Interviewer: The target is a SET domain-containing protein from Roseobacteraceae.

Target sequence: MTDPTPEFVVPPTGQRITNLRTVYEAPSQIHGQGLFAARDFDQNAVLGHLDGQVVDYASHPDVATLEWNGIGGNLVLCRPFATLYALINHSSTPNLSIVPDGWAIQARRAISKEEELTLNYLEHGVPEAYLASPLGAYLLT

Starting minibinder: VSEKMLEVFAKLSQLIYEQKYEEAFAVAKEQLKENAGKDSDVVFLLKLYAGYSFDKIKEERAAQ

Computed backbone of the complex, before any changes:
Amino acid sequence: MTDPTPEFVVPPTGQRITNLRTVYEAPSQIHGQGLFAARDFDQNAVLGHLDGQVVDYASHPDVATLEWNGIGGNLVLCRPFATLYALINHSSTPNLSIVPDGWAIQARRAISKEEELTLNYLEHGVPEAYLASPLGAYLLT
Amino acid sequence: VSEKMLEVFAKLSQLIYEQKYEEAFAVAKEQLKENAGKDSDVVFLLKLYAGYSFDKIKEERAAQ
């Protein structure tokens, strides 16, 4: 989810694993830093894939300090390192989606160069415990 | 989490960043042995590193 700050798992140089192609980081008009298209993308273009281990969010409270994305119910895809996913801001009118087959990050529609890339985090499930916490409250408003 | 273990996790993350998955898996496995029997956040994180590294090793071998 956005703004994960793992207190005890940090890459030595603060480097993010580059798991999306032809994108760049810049200040967002939505929140903090964002991820932007470095060129035009056609509808259904695959920008990258999410990797990790499937974890039950309710059974492993330390997941809250890691980078993760929902995959349905209380299940999350969790990783102990940082990737470019963390820079993709939430929007109720997103231009990206996560496709269950291989957890591809895919253009929902044609995307113009320099457009901010966004996901609707709620579309792929968000654990109830996260939504009930202060960290997830923004998704309910 | 001890300072020593924080250095271990930083090393694991760096190895994964460098795509040295065999090395990362070996380090995580050794650390799981050293921390065996502990019910701790350390064991949970070591398992995440080991699992990710193992999956990447399998992916690389299948791609050949």

Designer: All structures and binding outcomes discussed here are computed predictions rather than measurements.

Interviewer: The first step is D41H, on binder helix 3, where the aspartate lies against target D62. What happens?

Designer: Predicted binding is stronger, and this becomes the baseline. Histidine hydrogen-bonds to target D62 and touches target F8. Replacing a repulsion between two acids with a hydrogen bond probably helps.

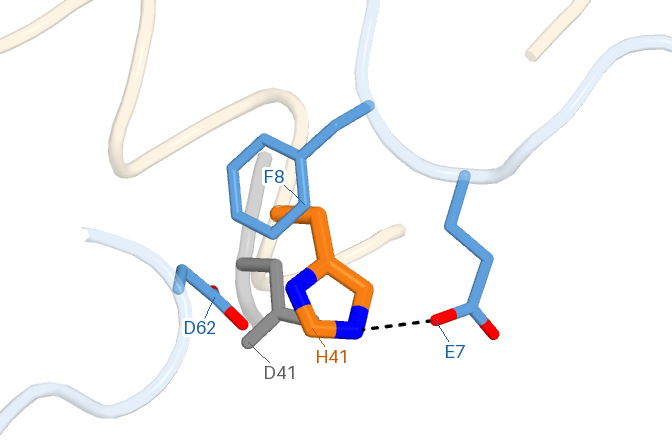
D41H, with the old side chain gray, the new one orange, and target E7, F8 and D62 blue. Each close-up shows one of several predicted models, with close polar atoms joined by dashes; the text follows the consensus of the predictions, so the two can differ.

Interviewer: What about F9L with F44S? Binder F9, on helix 1, grazes target V9, while F44, on helix 3, rests against target H60, D62 and V63.

Designer: Predicted affinity decreases sharply. Leucine makes no stable contact, serine keeps only target D62, and the binder shifts, losing its Y49 hydrogen bond to the target P80 backbone. Removing the broad ring at 44 is a plausible cause, though either mutation could contribute.

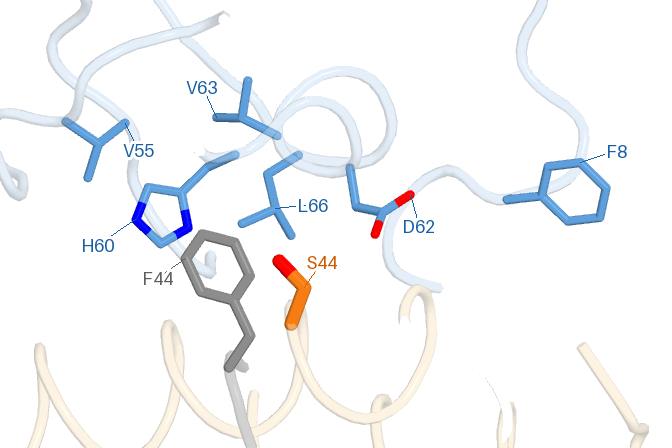
F44S beside target H60, D62 and V63.

Interviewer: And V1Y, in the loop at the binder's start, where valine brushes target F8?

Designer: Predicted binding is essentially unchanged, so valine stays. Tyrosine finds no lasting partner, suggesting that this end contributes little.

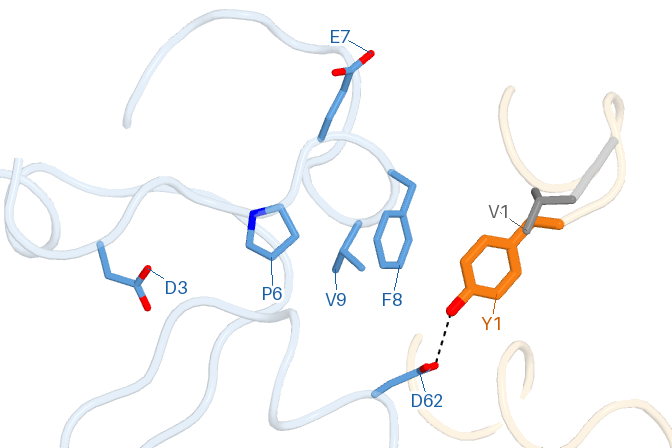
V1Y with target P6, E7, F8 and V9.

Interviewer: G51S alters a helix 3 glycine whose backbone hydrogen-bonds to target Q53. How does it fare?

Designer: It is predicted to weaken binding, so glycine stays. The hydrogen bond disappears, perhaps because even a small side chain obstructs the approach to the binder's backbone.

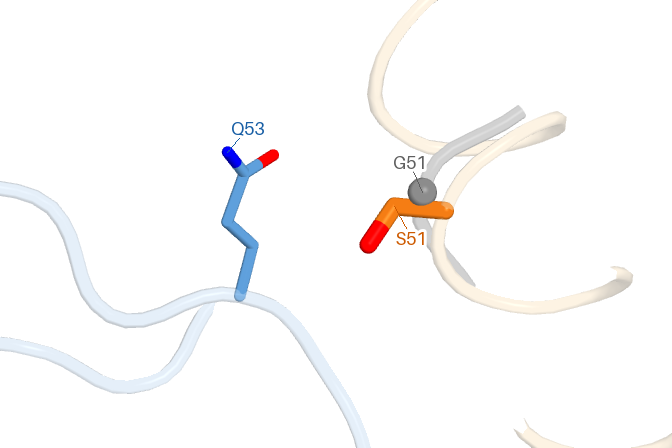
G51S beside target Q53.

Interviewer: F9M and F44H replace the rings that skim target V9 and cover target H60, D62 and V63, respectively. What follows?

Designer: This is expected to be a much weaker binder. It cannot be placed reliably on the target, so there are no new contacts to interpret. At least one phenylalanine seems important, but again they change together.

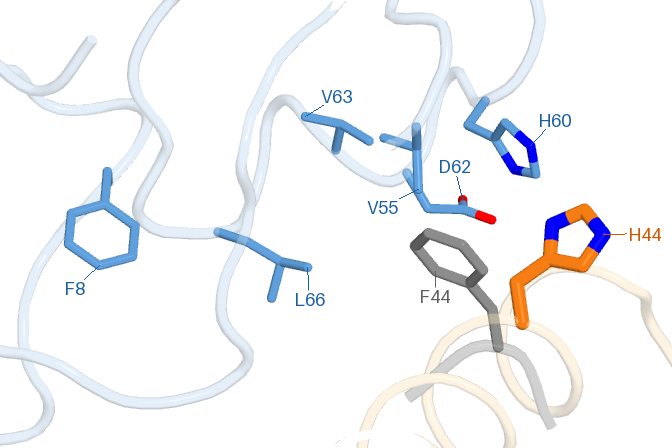
F44H with target H60, D62 and V63.

Interviewer: Next is L6G with Y49I. Binder L6, on helix 1, has no regular contact; Y49, on helix 3, leans on target P80 and hydrogen-bonds to its backbone.

Designer: Predicted affinity stays about level, and neither is kept. Isoleucine lies against target P80 and F81, while binder Y52 trades its contact with target F81 for a hydrogen bond to target D51. The gains may offset the losses.

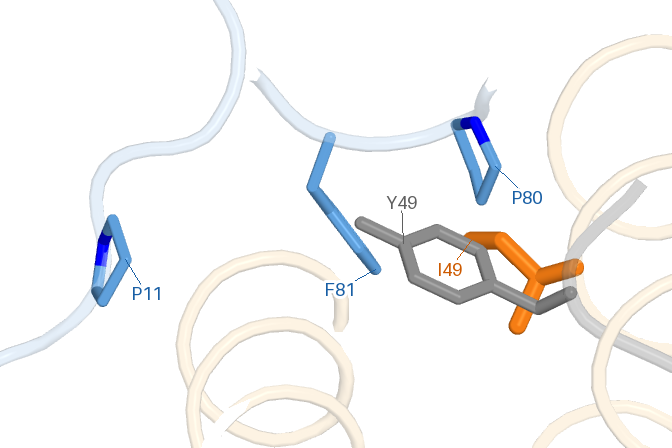
Y49I with target P11, P80 and F81.

Interviewer: Suppose Y49L comes with Y52Q? Binder Y49 meets target P80, and Y52, a turn along, covers target D51, G52 and F81.

Designer: Predicted binding is far weaker, with no dependable model of the complex. Since position 49 tolerates isoleucine in the previous pair, I suspect the loss of binder Y52, but leucine could also matter.

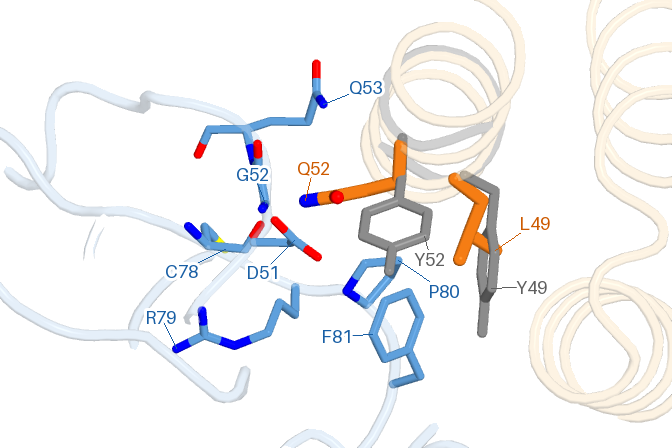
Y52Q and Y49L laid onto the earlier design's pose, with target D51, G52, P80 and F81.

Interviewer: What does S13T do? That helix 1 serine only skims target P11, I17 and F81.

Designer: The design is predicted to bind more tightly and becomes the baseline. Threonine itself just grazes target I17 and F81, which explains little. Elsewhere, binder Y52 gains a hydrogen bond to target D51, and binder E59 no longer sits near that same acid, so the benefit may be indirect.

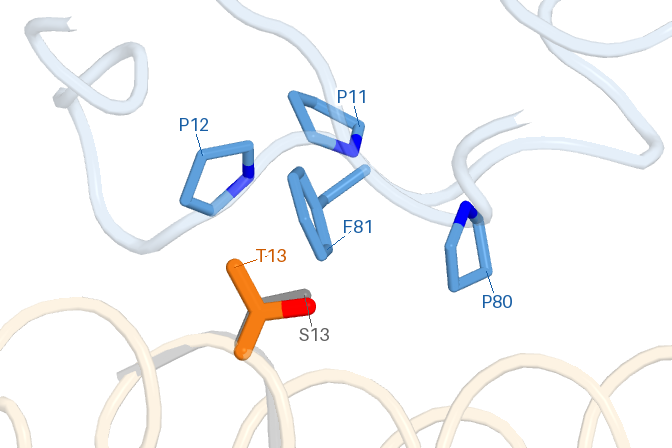
S13T with target P11, P12, P80 and F81.

Interviewer: Now K29Q and H41K. Binder K29, on helix 2, has no consistent target contact, while H41 hydrogen-bonds to target D62.

Designer: Predicted affinity increases, and both enter the baseline. Glutamine finds no partner either, but lysine forms a salt bridge with target D62. That charge pairing is the likelier explanation, although this step doesn't separate the mutations.

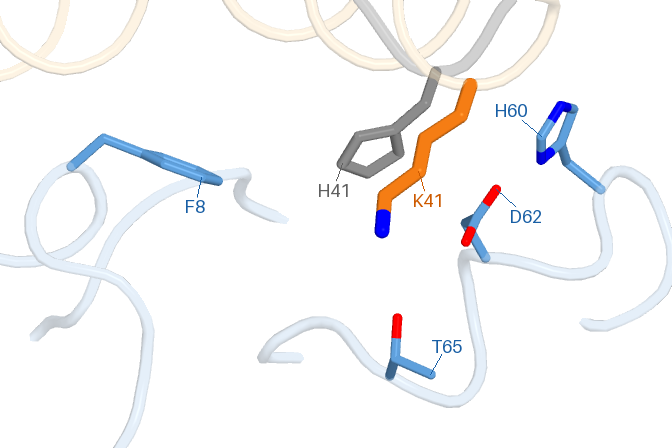
H41K with target F8, H60 and D62.

Interviewer: In this baseline, binder T13 hydrogen-bonds to the target F8 backbone and touches target P11. What about T13L?

Designer: It is predicted to bind more weakly. Leucine reaches target P11, I17 and F81 but has no hydroxyl for the hydrogen bond, and binder Q14 loses target P12. Extra nonpolar contact apparently doesn't compensate.

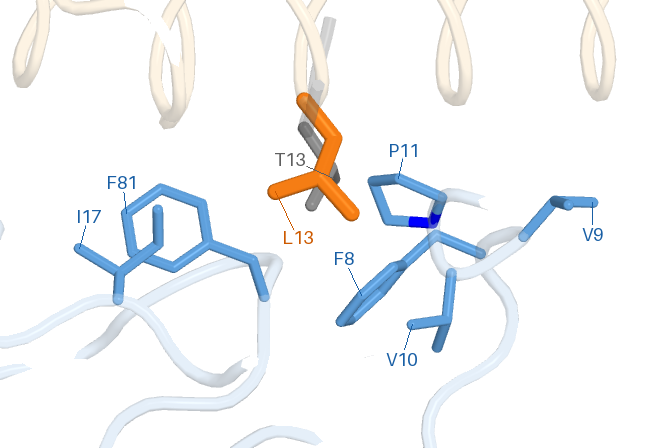
T13L with target F8, P11, I17 and F81.

Interviewer: And F9I with Y52S? Binder F9 now rests on target F8; Y52 hydrogen-bonds to target D51 and covers target G52 and F81.

Designer: The pair is predicted to weaken binding greatly. Isoleucine touches target V9 instead, and serine retains only target F81. This fits a need for a large ring at 52, though position 9 may share the blame.

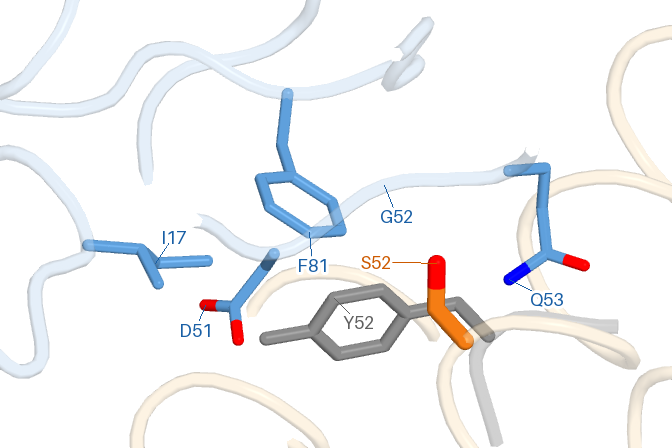
Y52S beside target D51, G52 and F81.

Interviewer: K41D puts the original aspartate in place of the lysine paired with target D62. What is the result?

Designer: Predicted affinity decreases, so lysine stays. Aspartate hydrogen-bonds to target H60, but again brings negative charge next to target D62. This single mutation supports the idea that charge matters here.

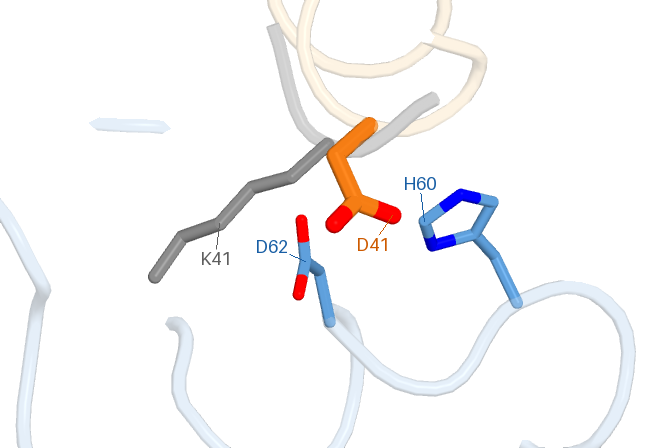
K41D beside target H60 and D62.

Interviewer: How about L45D, where the helix 3 leucine nestles against target F8 and L66?

Designer: Predicted binding is about the same, and the baseline stands. Aspartate gives up those contacts and sits near the like-charged target D62, while binder T13 gains contact with target F81. The contacts don't readily explain this tolerance.

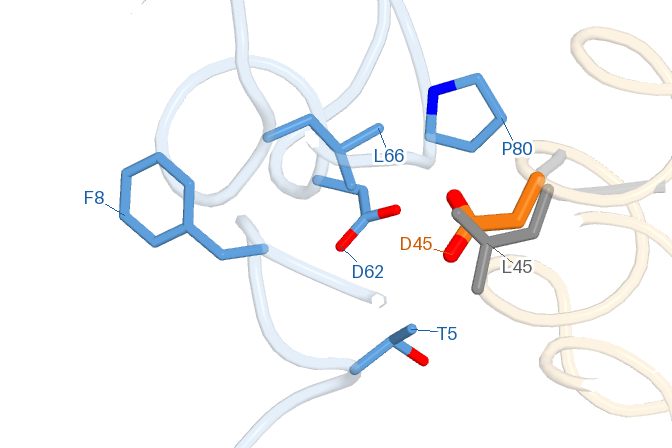
L45D with target F8, D62 and L66.

Interviewer: T13A replaces the threonine that touches target P11 and bonds to the target F8 backbone. What happens?

Designer: This is expected to be a weaker binder. Alanine keeps target P11 but loses the hydrogen bond, while binder K41 gains a salt bridge with target E7. Threonine may suit because it combines a hydroxyl, which alanine and leucine lack, with more bulk than serine.

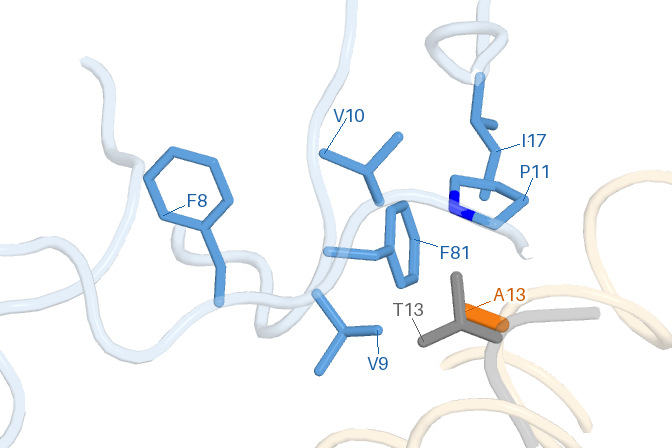
T13A with target F8, P11 and F81.

Interviewer: Then A10Y with I16F, both on helix 1. The alanine lightly brushes target F8 and P12, and the isoleucine fits against target I17 and F81.

Designer: Predicted binding is much weaker. Tyrosine meets target P12, and phenylalanine keeps only target F81. Binder Y17 also loses target P11, and binder Y49 its hydrogen bond to target P80. Either larger side chain might disturb how the helix sits.

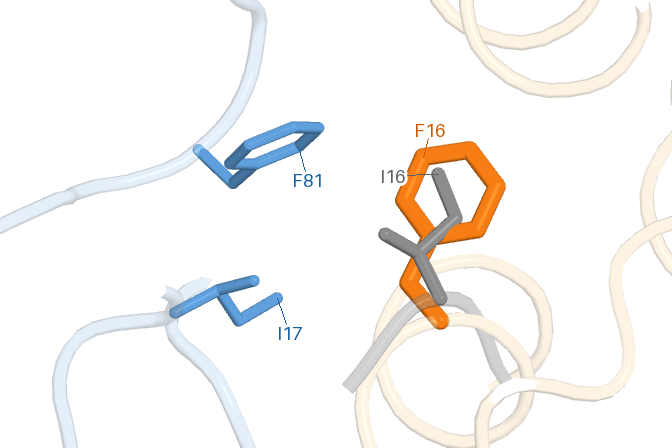
I16F beside target I17 and F81.

Interviewer: What of Y17E? This helix 1 tyrosine lies across target P11, Q15 and I17.

Designer: The mutation is predicted to weaken binding. Glutamate hardly reaches target I17, and binder Q14 loses target P12. A charged side chain probably covers this partly nonpolar patch less well than a ring.

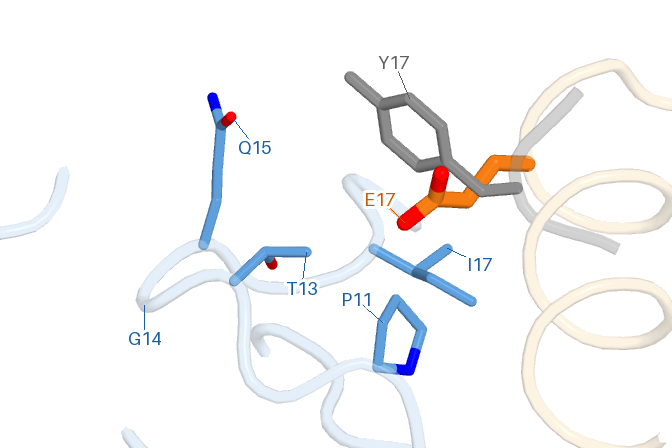
Y17E with target P11, Q15 and I17.

Interviewer: And E18S with L48Y? Binder E18, on helix 1, has no persistent contact; L48, on helix 3, sits against target Q53 and P80.

Designer: Predicted affinity decreases steeply, and the binder's placement becomes uncertain. Tyrosine may be too bulky for the leucine's space, but there are no reliable contacts to confirm that, and E18S could contribute.

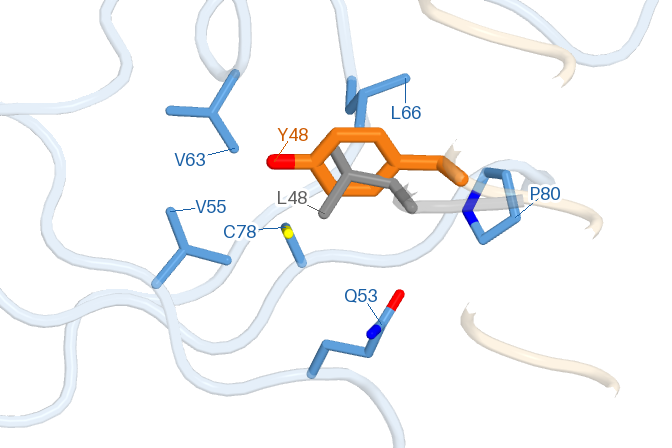
L48Y with target Q53, C78 and P80.

Interviewer: What about I16Y with K56Q? Binder I16 touches target I17 and F81, while K56, on helix 3, forms a salt bridge with target D51.

Designer: The design is predicted to bind far more weakly. The binder shifts, tyrosine holds only target F81, and the salt bridge is gone. Both rings tried at 16 lose target I17, suggesting a poor fit, though the missing charge could matter as much.

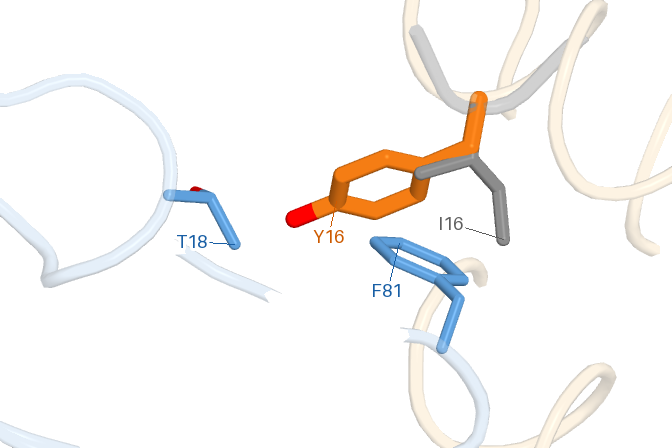
I16Y, with the old binder laid onto the new pose, beside target T18 and F81.

Interviewer: Y17N replaces the tyrosine spanning target P11, Q15 and I17. How does that go?

Designer: Predicted binding is weaker, so tyrosine stays. Asparagine only grazes target I17 and T18, and binder Q14 again loses target P12. Since a neutral replacement also falls short, lost ring surface seems a better explanation than charge alone.

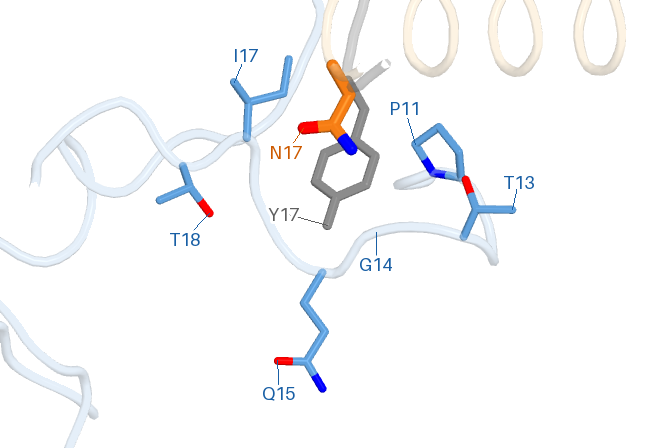
Y17N with target P11, Q15, I17 and T18.

Interviewer: Which design comes out best overall?

Designer: The one carrying S13T, K29Q and D41K, whose predicted binding is far stronger than the starting design's.

Final sequence: VSEKMLEVFAKLTQLIYEQKYEEAFAVAQEQLKENAGKDSKVVFLLKLYAGYSFDKIKEERAAQ

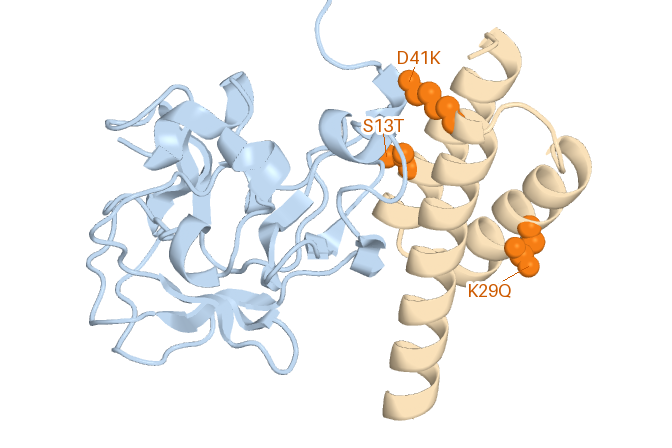
The final complex, with the target pale blue, the binder pale orange, and the changed binder side chains T13, Q29 and K41 as orange spheres.

Interviewer: So what does this target want from a binder?

Designer: On binder helix 3, the predictions favor lysine at 41, facing target D62, and glycine at 51, leaving the backbone accessible to target Q53. On helix 1, they favor a small, branched hydroxyl-bearing residue at 13, threonine, near target F8 and P11, and a broad tyrosine ring at 17 across target P11, Q15 and I17.

Paired mutations give less certain support for keeping the aromatic binder residues F9, F44 and Y52, which cover target F8, the H60 and V63 patch, and the D51 and F81 patch, respectively. The same caution applies to the aliphatic binder residues I16 and L48, and to positive K56 opposite target D51. Binder positions 1, 6, 45 and 49 appear more forgiving.

The predictions disfavor an acid at 41, serine at 51, loss of the hydroxyl at 13 and smaller polar residues at 17. More tentatively, they argue against shrinking the rings at 44 and 52 or introducing rings at 16 and 48.